The target was a thioesterase domain-containing protein from Poales.

Target sequence: MAAGNDDCCSSKRTKPPPPPPPPPAGKDEDEGEGEGTVAADKALHALGFEFTRIDAREVAGRLPVTDTCCQPFGVLNGGVSALVAESTASVGAYMASGYRRVAGVQLSVNHLRPARLGDVVRAQAAPVQLGRSIQVWEVQIWRADPSTEECKDLVSTARVTMLIKNPSTPEEMSTHEASIKKYAKL

Starting binder sequence: GALDSYSKFVRLIVRNARKEIRRAKEEGGDPEDIRDLRQIIRDFKREERRWNRENGLEDDDDDR

Modelled complex:
């Protein structure tokens, strides 16, 4: 089931609040089951996004602009574009880090042209910087011709900073016997 | 359609993981690396079956 969420980004130029307390460290439910450390956002798939290429140097996909993807009056919701950008970059960082857990640190999106109900948009993510702990990805979202899928107009550009979660504690490494650091050579 | 896009995502991930397994075998790689990549594949296929059940999709033969 697709559910549109229109969360606005926080404003800038404010003194940051104290960081929230860390989550309780008692249960590591996600890490104990051996599930993959990144799954594509299920809301993204429910909106109809389809990945078309996944490599360590490029992630691409397409989104038909349906009514669920739009703000009122038939314009692609900029929050959906932002979700596409972060999700494609996250998958790219996952691949480029050798299947390490990743977390989004910063997302910046410029919305340059509208896309409208009935359009198809194509997203292309590529690395800008592949560090051991920090990766930066650029994502471009293009309006495509609905029949040929030739890219026509640049709709949005984004920069996404990803944190790569490397092994940090002996207990974490011993508990999972994970070869997480072995995958880091990607 | 839109609801089977998660399966396409999983297929792309699994294809890359299988390429890494092949490369590791050809280069005499550590068997533990291969085991870990196989576990990644199993984890994604398990999540795909969960997604399919929750969304009413059929997926009878890839329970691993």
């Amino acid at each position: 089931m697709a559910a549109g969420n229109d969360d606005c980004c926080s404003s800038k130029r404010t003194k940051p609040p104290p960081p929230p307390p860390p989550p309780p460290a008692g249960k590591d439910e996600d890490e104990g089951e051996g599930e993959g450390t990144v799954a594509a956002d299920k809301a993204l798939h429910a909106l109809g996004f389809e990945f078309t290429r996944i490599d360590a140097r490029e992630v691409a996909g397409r989104l038909p602009v349906t009514d669920t993807c739009c703000q009122p009056f038939g314009v692609l919701n900029g929050g959906v574009s932002a979700l596409v950008a972060e999700s494609t970059a996250s998958v790219g960082a996952y691949m480029a880090s050798g299947y390490r857990r990743v977390a989004g640190v910063q997302l910046s999106v410029n919305h340059l042209r509208p896309a409208r109900l009935g359009d198809v948009v194509r997203a292309q993510a590529a690395p800008v910087q592949l560090g051991r702990s920090i990766q930066v990805w650029e994502v471009q979202i293009w309006r495509a011709d609905p029949s040929t899928e030739e890219c026509k107009d640049l709709v949005s550009t984004a920069r996404v900073t990803m944190l790569i979660k490397n092994p940090s504690t002996p207990e974490e490494m011993s508990t999972h016997e994970a070869s997480i650091k072995k995958y880091a050579k990607l | 359609g839109a609801l089977d896009s998660y399966s396409k995502f999983v297929r792309l991930i699994v294809r890359n993981a299988r390429k890494e397994i092949r490369r590791a075998k050809e280069e005499g790689g550590d068997p533990e690396d291969i085991r870990d990549l196989r576990q990644i594949i199993r984890d994604f296929k398990r999540e795909e079956r969960r997604w399919n059940r929750e969304n009413g999709l059929e997926d009878d033969d890839d329970d691993r």

None of these binders was made or assayed, and all structures and binding effects are computed predictions.

## Trial 1: K8Y/F9N

In the starting binder's first helix, K8 formed a salt bridge with target E50, and F9 lay against target H45, F51, I54 and V91. Replacing both was predicted to worsen binding greatly. The variant could not be placed reliably on the target. Losing a charge pair and putting a small polar amide into a largely hydrophobic site could both have contributed.

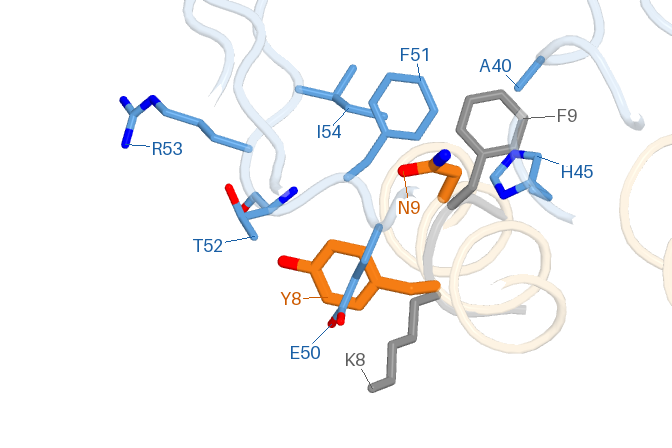
K8Y/F9N overlaid on the earlier pose near target H45, E50, F51 and I54, with old side chains gray, new ones orange and target residues blue. Throughout, dashed lines are the polar contacts of just the one model drawn; the discussion ignores those that don't recur across predictions.

## Trial 2: K19R/D36F

Neither K19, in the binder's first helix, nor D36, in its second, had a steady target contact. When both were substituted, predicted binding rose, and the pair was carried forward. In a shifted pose, F36 rested on target Y99, R19 grazed target D55, and binder E20 gained packing and a hydrogen bond with Y99. An aromatic partner for the tyrosine plausibly helped, although the two substitutions were not separated.

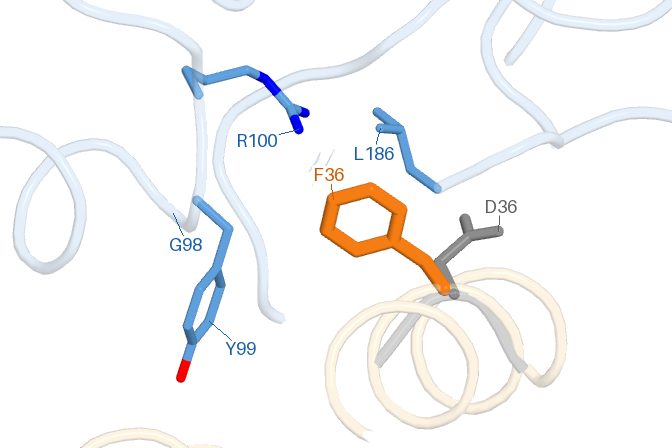
D36F near target G98, Y99 and R100, with the old binder overlaid on the new pose.

## Trial 3: L12Y/D33G

Binder L12 lay along the target strand from F51 to I54, while binder D33 made no consistent contact. Against the best design so far, L12Y/D33G likely lost heavily on binding. No dependable pose emerged. A rigid tyrosine ring may have crowded the strand, or glycine may have loosened the second helix.

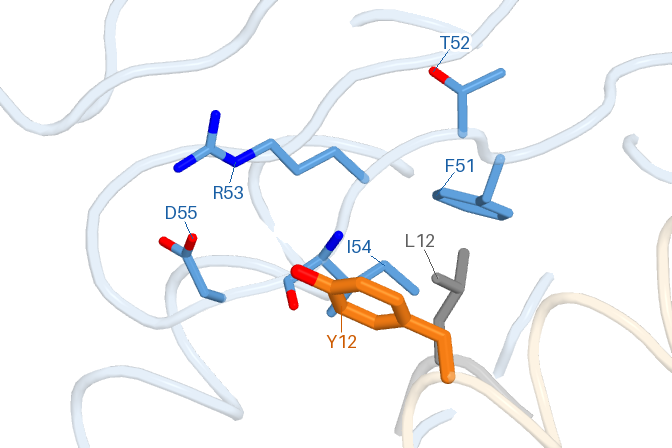
L12Y overlaid on the earlier pose beside target F51 to D55.

## Trial 4: F9L

This trial changed only binder F9, which sat against target H45, F51, I54 and V91. The model suggested that leucine severely hindered recognition of the target. The binding geometry became uncertain, implying that hydrophobicity was insufficient here without the size or flat face of the phenyl ring.

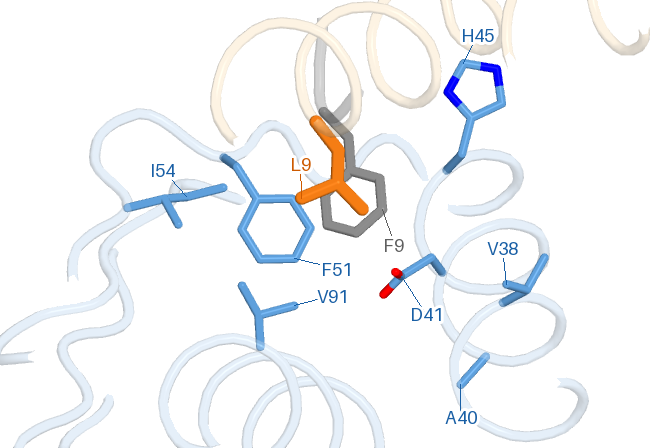
F9L among target H45, F51, I54 and V91.

## Trial 5: F9W

Tryptophan next replaced binder F9 at the same site. With F9W installed, the design was expected to be a far inferior binder. The pose shifted, and W9 kept target H45 and F51 and reached V38, but lost I54 and V91. The larger ring apparently could not settle where phenylalanine had, so aromaticity alone was also insufficient.

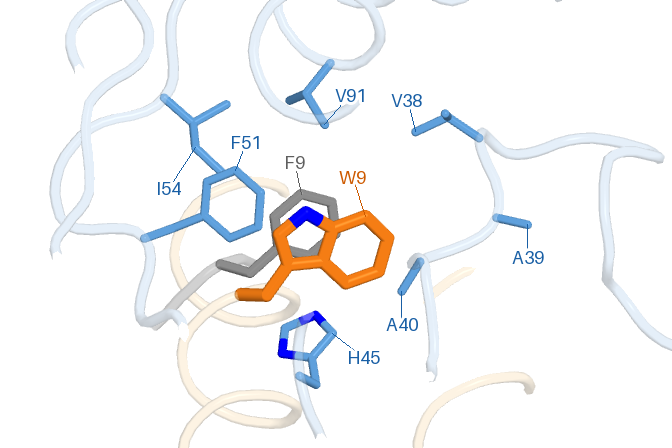
F9W among target V38, H45, F51, I54 and V91.

## Trial 6: F36I

Binder F36 had packed against target Y99 since trial 2. Exchanging it for isoleucine worsened predicted binding. The binder moved, and I36 contacted target E171 instead of Y99. This single substitution supported a role for F36 itself, probably because a ring covered the tyrosine better than a short, branched side chain.

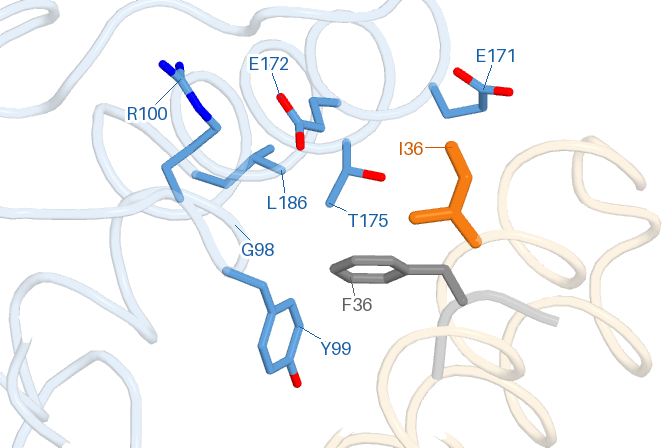
F36I near target Y99 and E171.

## Trial 7: F44Y/R50I

In the binder's second helix, F44 leaned on target Y94, and R50 lay near the like-charged target K42. With F44Y/R50I applied, computed binding went down. Y44 added a hydrogen bond to Y94 and I50 removed the charge opposition, but the pose shifted and binder E20 lost its contacts with target Y99. That loss may have outweighed the local gains.

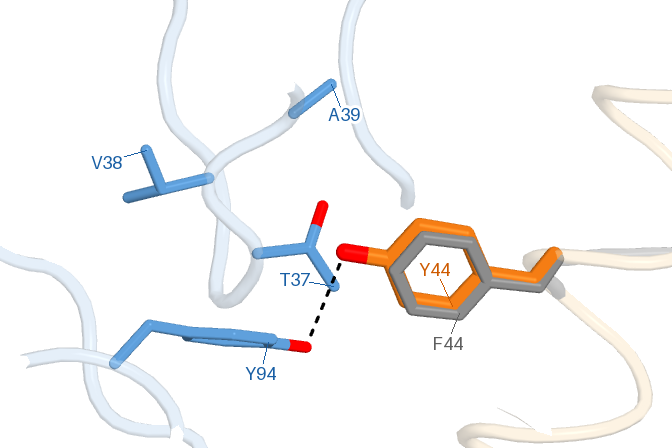
F44Y near target V38 and Y94, with the old binder overlaid on the new pose.

## Trial 8: F9M/F44Y

Binder F9 occupied the site around target F51, and binder F44 touched target Y94. F9M/F44Y likely lost to the best design so far on binding. In a different pose, M9 retained only F51, while Y44 still packed against Y94. Incomplete filling of the F9 site would fit the earlier trials, though F44Y may have shared responsibility.

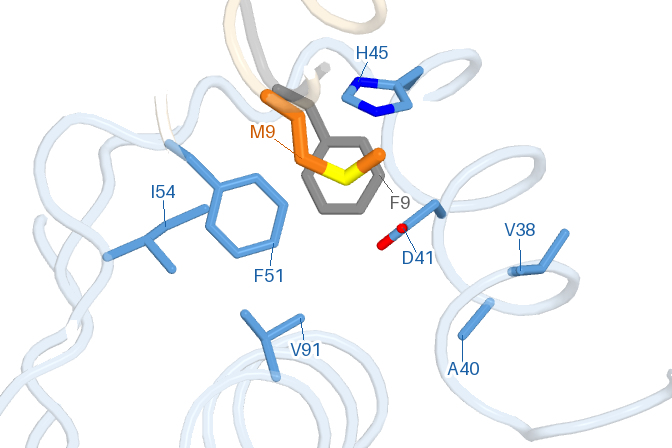
F9M among target H45, F51, I54 and V91.

## Trial 9: Q39H/F44H

Binder Q39 had no stable partner, whereas binder F44 contacted target Y94. The model suggested that histidines at both positions left recognition about unchanged, and they were not adopted. H44 packed and hydrogen-bonded with Y94, and H39 brushed target A25. The pose shifted, costing binder E20 its packing on target Y99 but separating binder R50 from target K42, so gains and losses may have balanced.

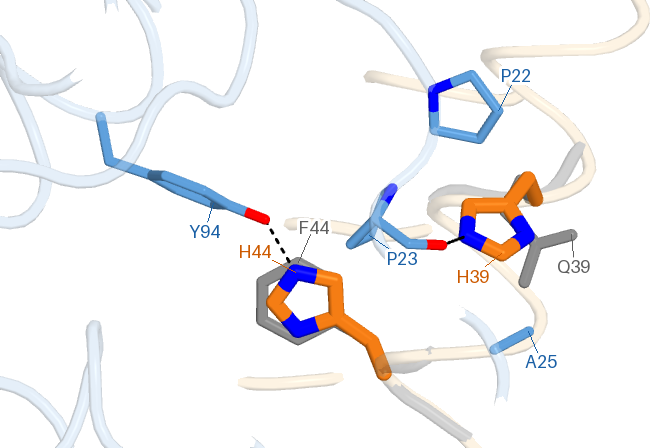
Q39H/F44H near target A25 and Y94, with the old binder overlaid on the new pose.

## Trial 10: D33F/F44N

Binder D33 lacked a steady contact, and binder F44 rested on target Y94. Carrying D33F/F44N, the design was predicted to be a much poorer binder. F33 found no partner, and N44 only skimmed target T37, V38 and Y94. Despite new packing elsewhere in the shifted pose, binder S5 lost its hydrogen bond to target H45. Removing the ring at position 44 was a plausible cause, but was not tested alone.

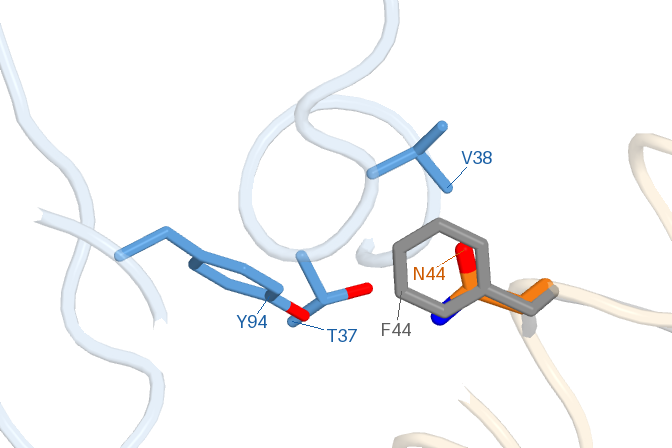
F44N near target T37, V38 and Y94, with the old binder overlaid on the new pose.

## Trial 11: E20A

E20, in the binder's first helix, packed and hydrogen-bonded with target Y99. Shortening it to alanine improved predicted binding, and the substitution was kept. The pose shifted so that A20 met target Y183 and A184. Binder N16 hydrogen-bonded to the A184 backbone, and binder R23 packed on Y183 and bonded to its backbone. The small side chain probably let the helix approach this target segment, repaying the lost Y99 contacts.

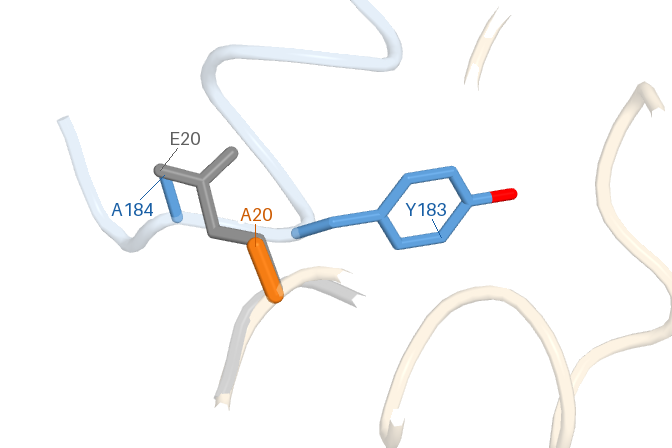
E20A beside target Y183 and A184, with the old binder overlaid on the new pose.

## Trial 12: R23E/F36D

Binder R23 now engaged target Y183 and also lay against the like-charged K185, while binder F36 contacted target Y99 and I180. When both became acidic, computed binding fell sharply. Neither new residue held a contact, and binder N16 traded its hydrogen bonds with target Y99 and A184 for one to the I54 backbone. E23 did not pair with K185, suggesting that packing and hydrogen bonding mattered more here than charge matching.

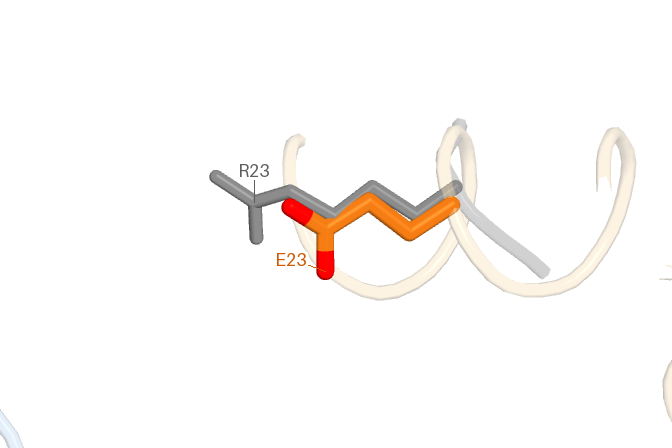
R23E with the old binder overlaid on the new pose and no target residue near enough to draw.

## Trial 13: A17K

A17, in the binder's first helix, made only glancing contact with target Y99. Compared with the best design so far, A17K likely lost by a wide margin on binding. No credible pose was obtained. There was probably too little room for a long, charged side chain where the helix passed Y99.

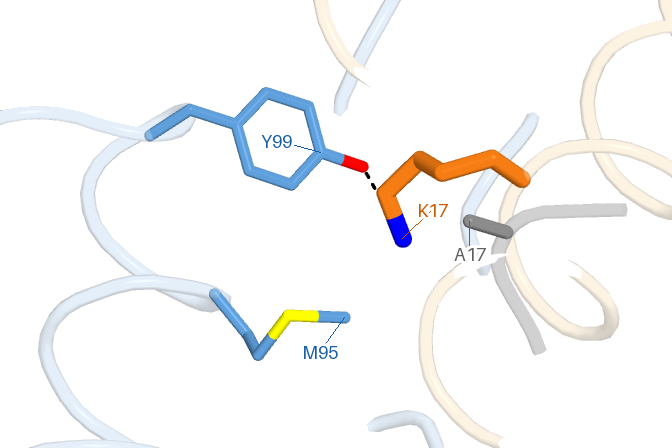
A17K near target M95 and Y99.

## Trial 14: L12M/N16R

Binder L12 touched target F51 and I54, while binder N16 packed on target M95 and hydrogen-bonded to Y99 and the A184 backbone. The model suggested that L12M/N16R enhanced recognition, and both were retained. M12 spread along target F51 to I54. R16 formed a salt bridge with target D55, hydrogen-bonded to the backbones of I54, A184 and K185, and packed against A184 and L186. Methionine's flexibility and arginine's reach may both have helped, the latter by linking the target's strand region to its C-terminal end.

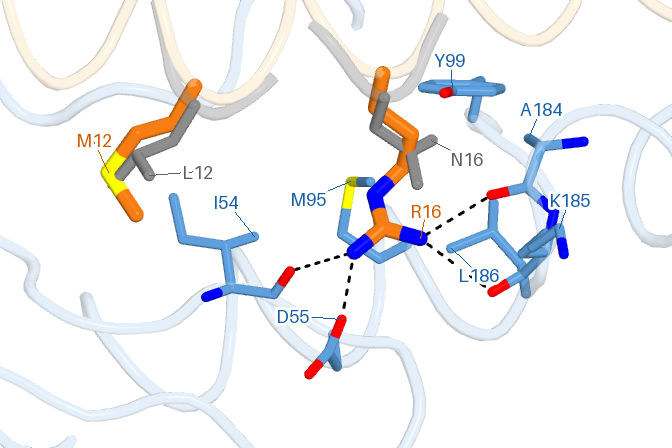
L12M/N16R near target I54, D55, A184, K185 and L186.

## Trial 15: R16S/R23E

Binder R16 spanned target I54, D55 and A184 to L186, and binder R23 held target Y183. With R16S/R23E installed, the design was expected to bind far less well. S16 made only a hydrogen bond to target Y99, E23 had no steady partner, and packing on target M95, A184 and H176 was lost elsewhere. Both replacements were probably too short to maintain the arginines' network.

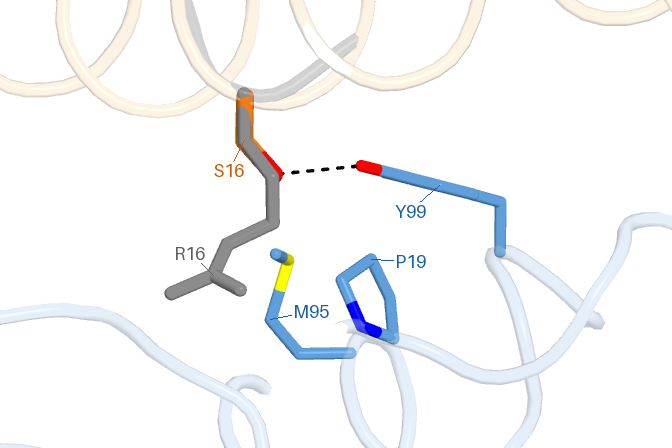
R16S near target M95 and Y99, with the old binder overlaid on the new pose.

## Trial 16: A24L/E47V

Binder A24 sat against target Y183, while binder E47 packed on target V38 and formed a salt bridge with K42. This pair of substitutions greatly worsened predicted binding. The variant had no well-defined pose, so the cause was unresolved. Leucine may have crowded Y183, and valine could not have preserved the salt bridge.

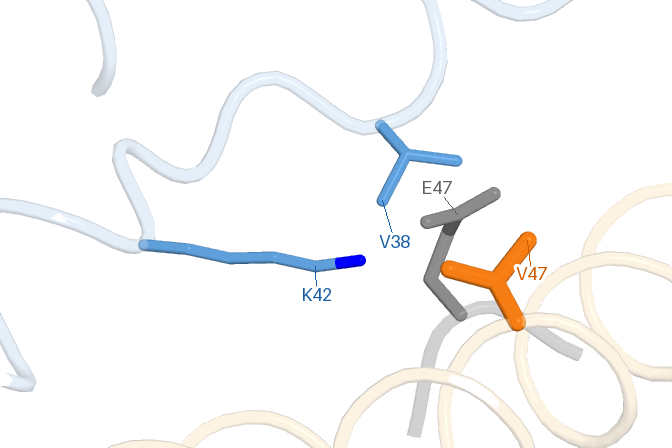
E47V overlaid on the earlier pose near target V38 and K42.

## Final design and target preferences

The best design overall came from trial 14 and carried L12M/N16R/K19R/E20A/D36F. Its interface was confidently modelled, and it was predicted to bind far better than the starting design.

Final binder sequence: GALDSYSKFVRMIVRRARRAIRRAKEEGGDPEDIRFLRQIIRDFKREERRWNRENGLEDDDDDR

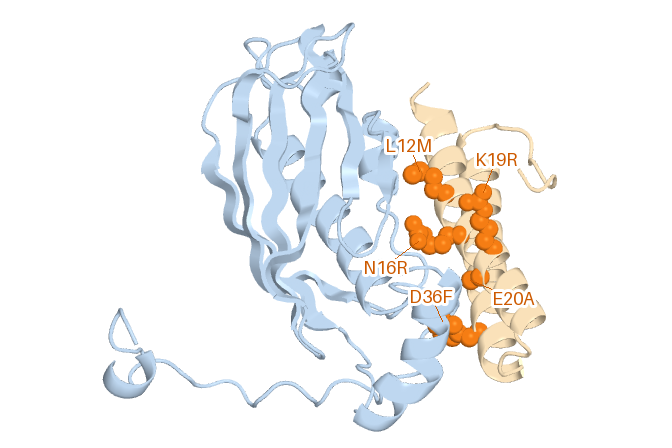
The final complex, with the target pale blue, the binder pale orange and side chains that differ from the start as orange spheres.

The predictions favored phenylalanine at binder position 9, against target H45, F51, I54 and V91, and at position 36, against target Y99 and I180. Single substitutions also supported alanine at positions 17 and 20, where the first helix ran close to target Y99, Y183 and A184.

Evidence from paired substitutions was less direct. It favored a flexible hydrophobic residue at binder position 12 along the target strand, arginine at 16 to reach target D55 and nearby backbone, arginine at 23 against target Y183, and a ring at 44 against target Y94. It was also consistent with keeping binder A24 small and preserving the salt bridges from binder K8 and E47 to target E50 and K42. Binder S5, Y6 and W51 contacted target H45 but were never varied.

The predictions argued against resizing binder F9, removing the ring at position 36, adding bulk where the first helix approached the target closely, and giving up established packing merely to relieve a like-charge contact.